Target, an ABM domain-containing protein from Streptomyces: MAEKFVQIIAFETDRIDEMRTLATDIDRRFGGMQHGPTYQAVLKDKSKDDRYYEVLEFASLEAAGRSRHDPGARAFAERMAALCTSPPSFIECDLLESSRPS

Starting design, a 92-residue minibinder: GLTLEEFYDELEAALPFLMRKATPEQIAAFFQGLADRAESPDVREEAAYWKGRFLLFVVEKSENAEHRATAQRLLDEVKASADYKAFIEKHR

The two are predicted to dock like this:
Amino acid sequence: MAEKFVQIIAFETDRIDEMRTLATDIDRRFGGMQHGPTYQAVLKDKSKDDRYYEVLEFASLEAAGRSRHDPGARAFAERMAALCTSPPSFIECDLLESSRPS
Amino acid sequence: GLTLEEFYDELEAALPFLMRKATPEQIAAFFQGLADRAESPDVREEAAYWKGRFLLFVVEKSENAEHRATAQRLLDEVKASADYKAFIEKHR
Repeated sequence: MAEKFVQIIAFETDRIDEMRTLATDIDRRFGGMQHGPTYQAVLKDKSKDDRYYEVLEFASLEAAGRSRHDPGARAFAERMAALCTSPPSFIECDLLESSRPS
Repeated sequence: GLTLEEFYDELEAALPFLMRKATPEQIAAFFQGLADRAESPDVREEAAYWKGRFLLFVVEKSENAEHRATAQRLLDEVKASADYKAFIEKHR
């Protein structure tokens, strides 16, 4: 079974509005990229001050690997690190199941 | 000839230059140099694709209007190339 790849980035920032503006710019660039993410969400941890998660889904690990070399993605990673109060952490997952109830 | 692994090693080493200092002409020359050394069409196609991505970055982010205009012309040229089109078709 080919499995989609999910990266979860846990980060802390007191500048979330700037981070969201930056993410909007990256989303536009990723939309034009052949191996860009197929899904993106930004989450606020309700139990912790200034703690957030970004969820990125890619069609495959290969797609995620290619996207890592994209200059827009590299520029985002550099700017993101500057906005964080501590180094972000990365969690890499295989997507085992998903659905959209309706 | 240059393997895909060697292509990415050279790309990674050049990233600070390509993203911060390179002119559009230097970006195009860098990827053309790699394409000229390619061991296979796959590597040449990869070089064409990334040439396009880095030129697009200049179009969208450079504060230098002459650089944006030059990058747009070079981007249009590479997107019309057989190698770039082959990459897009192979990868959807």

The site joins two stretches of the target. One, from R66 to R79, is largely helical and offers the rings of H69 and P71 amid several arginines and the acidic D70. The other runs from R29 into a loop bearing M33, Q34 and H35. The binder meets the site with helices 1, 3 and 5. All structures and outcomes here are computed predictions, not laboratory measurements. Each variant makes one swap in the incumbent, the best design so far, and is judged against it.

## Variant 1: E46M

Binder E46, on helix 3, forms a salt bridge with target R66. With methionine in its place, predicted binding is greatly reduced, and the starting design stays. The variant cannot be placed reliably on the target. A neutral side chain cannot form the bridge, which probably anchors this helix.

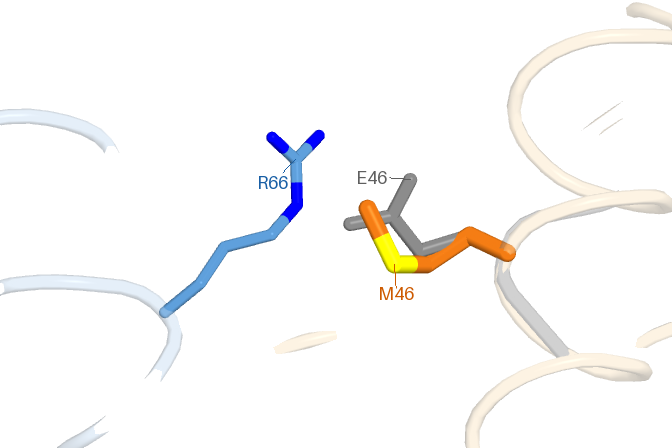
E46M laid onto the incumbent's pose near target R66, with the old side chain gray, the new one orange and the target residue blue. Only one of the repeated predictions is pictured each time, with dashes for its possible hydrogen bonds; some don't hold up in repeat predictions, and the text doesn't count them.

## Variant 2: L15I

On helix 1, binder L15 rests against target R74. Its isomer isoleucine is predicted to strengthen binding, and this variant becomes the incumbent. I15 touches target H69 as well as R74, while binder Y49 and W50 gain contacts with target H35. Branching nearer the backbone may fill this space better.

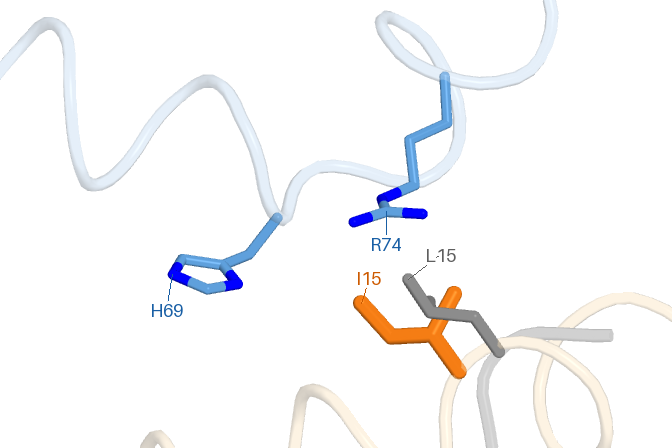
L15I with target H69 and R74.

## Variant 3: E12Y

Tyrosine replaces binder E12, a helix 1 residue that pairs with target R74 and both touches and hydrogen-bonds to H69. The predicted loss is large, and the swap is dropped. No dependable model of the complex emerges, so the cause is uncertain, but the aromatic ring may be too bulky here.

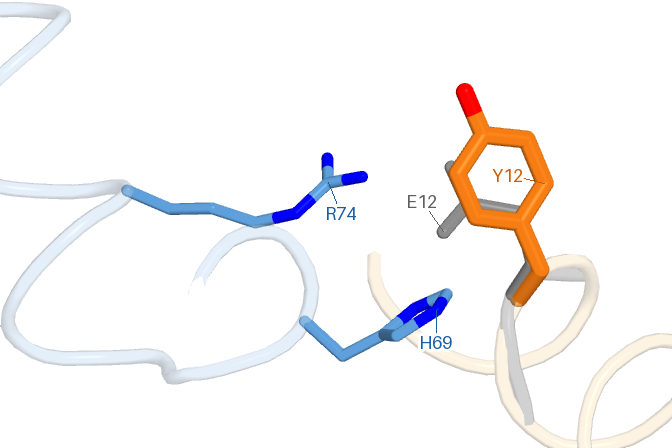
E12Y superimposed on the incumbent's pose, beside target H69 and R74.

## Variant 4: I88R

Binder I88, on helix 5, lies against target Q34. Arginine leaves predicted binding essentially unchanged, so I88 stays. R88 keeps the contact and adds a hydrogen bond to Q34, but binder H91 loses its hold on target R66. The two effects may cancel.

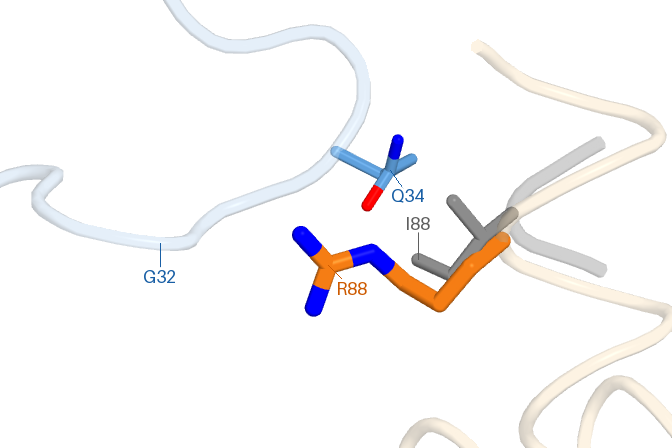
I88R near target G32 and Q34.

## Variant 5: F87Y

The neighboring binder residue, F87, also touches target Q34, and the swap to tyrosine adds a hydroxyl to its ring. Predicted binding is improved, and Y87 joins I15 in the incumbent. Still touching Q34, the tyrosine now meets target H35 and hydrogen-bonds to it. Binder H91 gains contact with H35 too. These additions apparently outweigh the loss of binder W50's contact with H35 and of hydrogen bonds from binder Y49 to H35 and binder H91 to target R66.

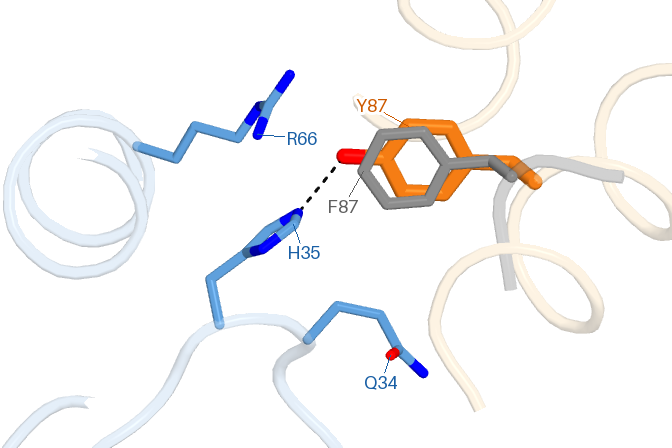
F87Y with target Q34, H35 and R66.

## Variant 6: I15A

Alanine trims binder I15, which sits against target H69 and R74, to a methyl group. This is predicted to weaken binding sharply, and isoleucine is retained. The variant has no trustworthy bound arrangement. Alanine is probably too short to supply the packing that leucine and isoleucine provide.

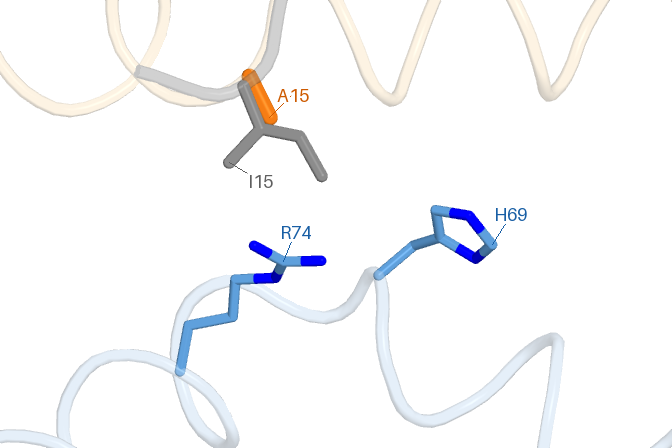
I15A laid onto the incumbent's pose, with target H69 and R74.

## Variant 7: K61M

Binder K61, on helix 3, touches target F30 and holds its positive charge near target R79. Methionine brings a predicted gain and is carried forward with I15 and Y87. M61 still lies against F30, so the likely benefit is relief of charge repulsion with the nonpolar contact preserved.

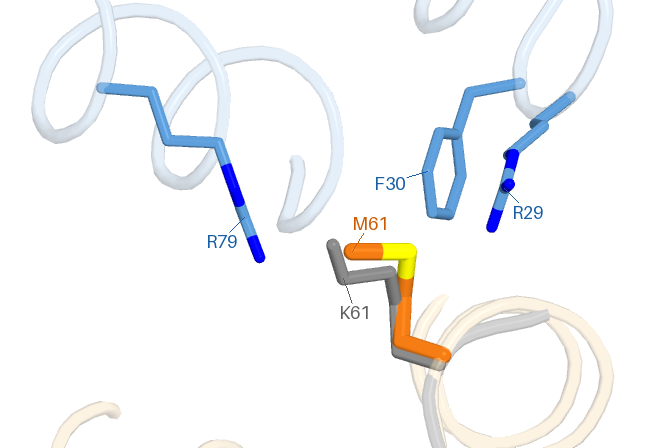
K61M among target R29, F30 and R79.

## Variant 8: E12D

In the new incumbent, binder E12 leans on target H69 and forms a salt bridge with R74. Shortening it to aspartate is predicted to be harmless, though without an advantage it is not adopted. D12 trades both contacts for a hydrogen bond to H69, suggesting that the bridge is replaceable.

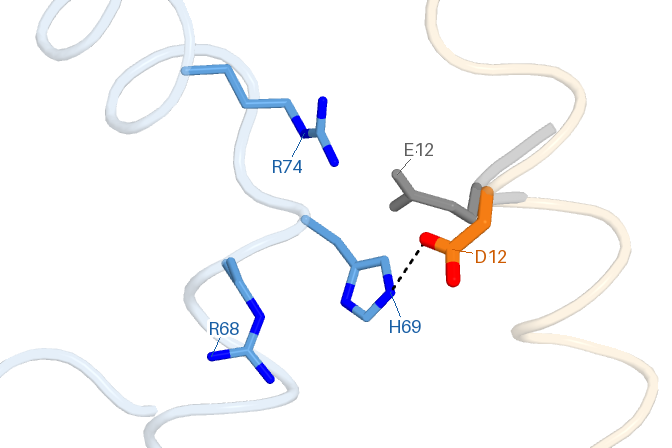
E12D with target R68, H69 and R74.

## Variant 9: E12Q

Glutamine keeps the length of binder E12 alongside target H69 but removes the charge that pairs with R74. Predicted binding is about the same, and the incumbent stands. Q12 touches H69 and hydrogen-bonds to it, so a neutral polar group seems to serve as well as an acid.

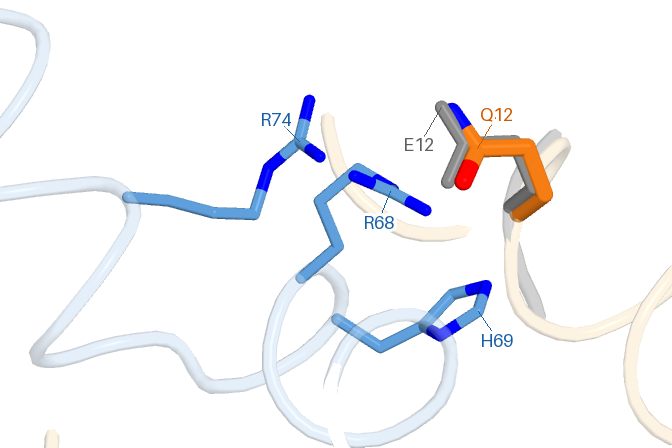
E12Q beside target R68, H69 and R74.

## Variant 10: R53W

From helix 3, binder R53 spans both stretches of the target, forming a salt bridge with D70, hydrogen-bonding to the F30 backbone and touching M33 and P71. Tryptophan is predicted to be very harmful and is set aside. W53 nevertheless contacts target F30, M33, Q34, D70 and P71, with hydrogen bonds to D70 and the M33 backbone. The salt bridge is gone, however, and binder Y49 and I88 lose touch with Q34. The large ring probably disturbs nearby contacts while failing to replace the charge pair.

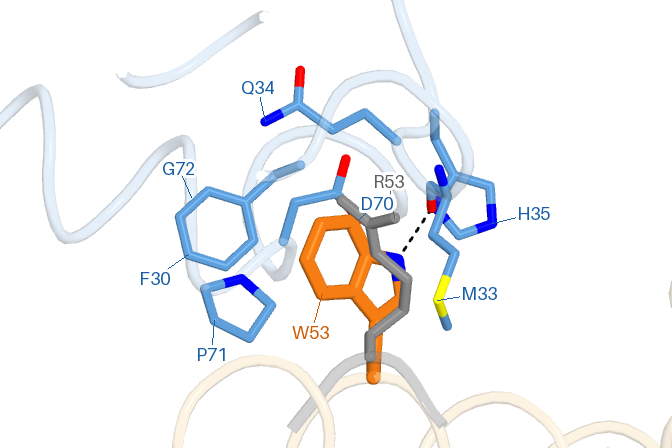
R53W amid target F30, M33, Q34, D70 and P71.

## Variant 11: R53D

Aspartate reverses the charge of binder R53, the partner of target D70, and shortens its reach toward F30, M33 and P71. A large predicted loss follows, so arginine stays. D53 makes none of the old contacts and sits close to D70, which presumably repels it. Binder F57 gains contacts with target G72 and A75, but target Q34 loses its hydrogen bond from binder Y49 and its contact with I88.

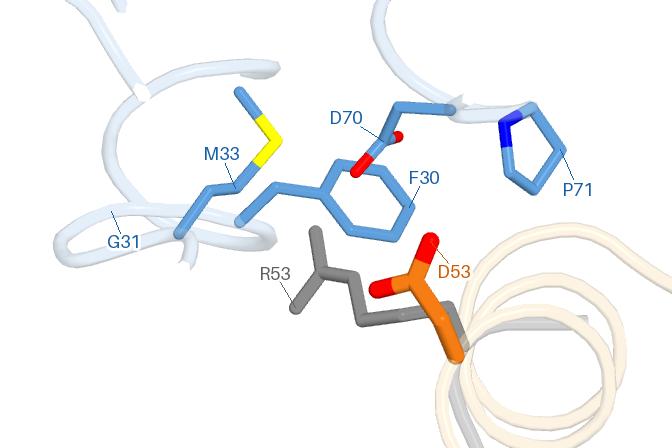
R53D with target F30, G31, M33, D70 and P71.

## Variant 12: E12T

Small, branched threonine takes the place of binder E12 against target H69 and R74. Predicted binding holds steady, and the incumbent is kept. Like aspartate, T12 simply hydrogen-bonds to H69. Modest size and polarity appear to matter more here than charge.

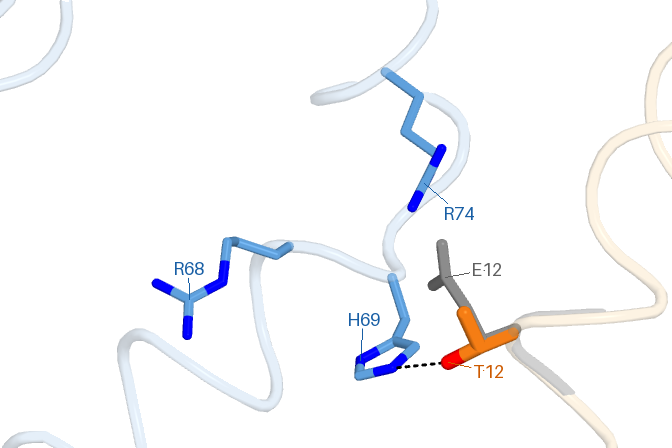
E12T near target R68, H69 and R74.

## Variant 13: F57Y

Binder F57, on helix 3, lies against target F30 and P71. Tyrosine is predicted to make little difference and is not taken up. Y57 keeps both contacts, and its hydroxyl, unlike that of binder Y87, finds no hydrogen-bond partner on the target. The ring probably does the work.

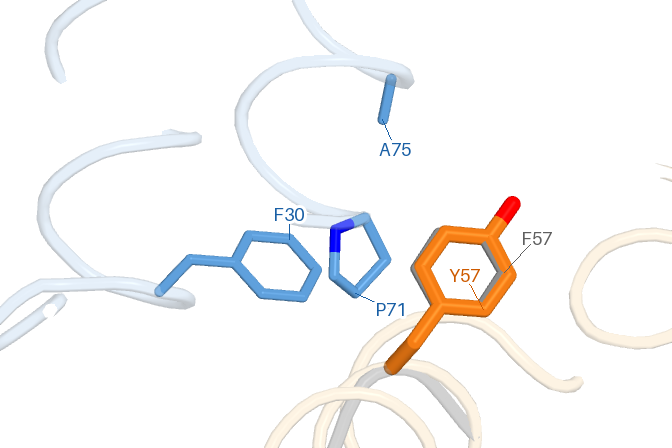
F57Y with target F30, P71 and A75.

## Variant 14: A82P

Proline replaces binder A82, a helix 5 residue with no lasting contact to the target. Predicted binding is effectively unchanged, and alanine remains. P82 also stays clear of the interface. Proline can distort helices, but any such effect seems not to reach the site.

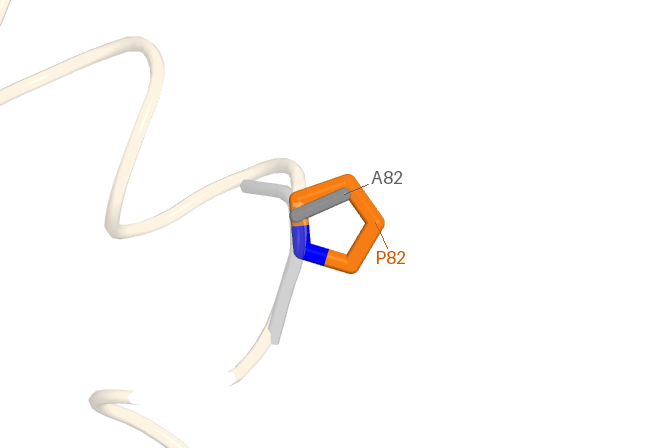
A82P, with no target residue near enough to draw.

## Variant 15: E46R

This swap puts arginine where binder E46 pairs with target R66. It is predicted to weaken binding severely and is discarded. R46 brings a positive charge close to R66, and other contacts shift: binder Y8 loses a hydrogen bond to R66, E12 its bridge to target R74, and R53 packs against target F30 in place of M33. Since neutral methionine also fares poorly, the missing acid probably matters in addition to any repulsion.

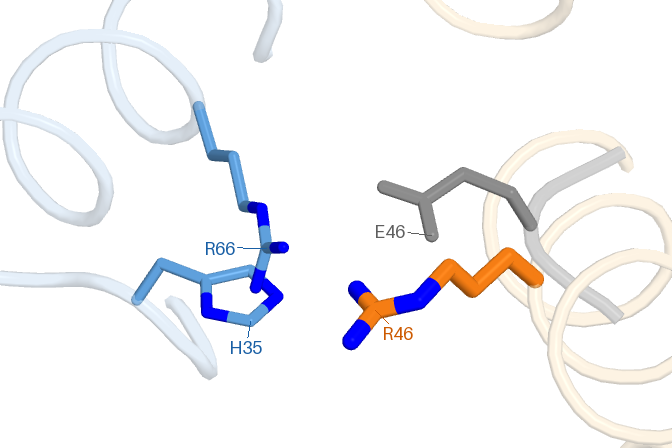
E46R with target H35 and R66.

## Variant 16: E60N

Binder E60, on helix 3, touches target R29 and F30, and its backbone hydrogen-bonds to R29. With asparagine, predicted binding is reduced, so glutamate stays. N60 keeps these contacts and adds a hydrogen bond to the R29 backbone, which leaves the loss unexplained. One possibility is weaker attraction to R29, with which E60 forms a salt bridge in the starting design.

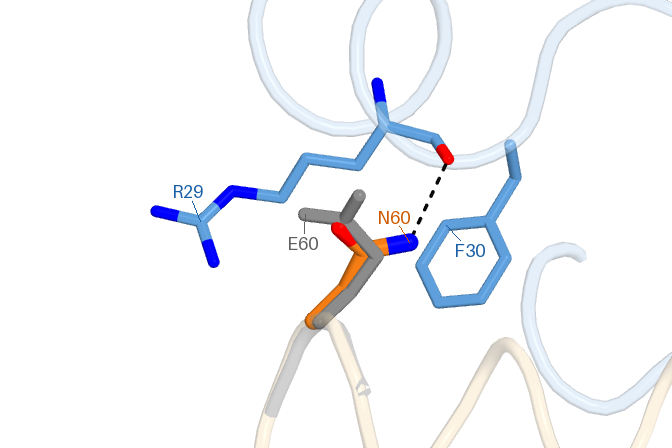
E60N beside target R29 and F30.

## The resulting design

The best design is variant 7, carrying L15I, F87Y and K61M. Its interface is modelled with confidence, and its predicted binding is greatly improved over the start.

Final sequence: GLTLEEFYDELEAAIPFLMRKATPEQIAAFFQGLADRAESPDVREEAAYWKGRFLLFVVEMSENAEHRATAQRLLDEVKASADYKAYIEKHR

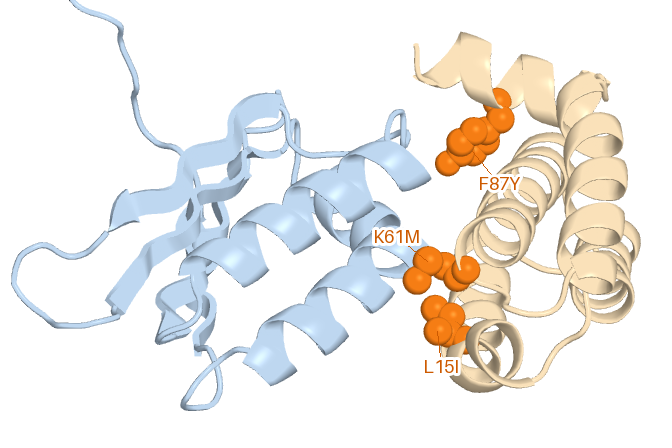
The whole final complex, with the target pale blue, the binder pale orange and the side chains of I15, M61 and Y87 as orange spheres.

## What the target wants

The predictions favor two charge pairs from binder helix 3: glutamate at 46 for target R66, and arginine at 53 for target D70. Around them they favor isoleucine at 15 against target H69 and R74, tyrosine at 87 to hydrogen-bond to target H35, and uncharged methionine at 61 against target F30. Glutamate is preferred to asparagine at 60, while phenylalanine and tyrosine both suit 57. Position 12 accepts small or medium polar residues that reach target H69. Binder Y8, L11, M19, Y49, W50 and F54 also line the interface, but their importance is untested.

The predictions argue against neutralizing or reversing the charges at binder positions 46 and 53, shrinking 15 to alanine, placing a bulky ring at 12, or leaving a positive charge at 61 near target R79.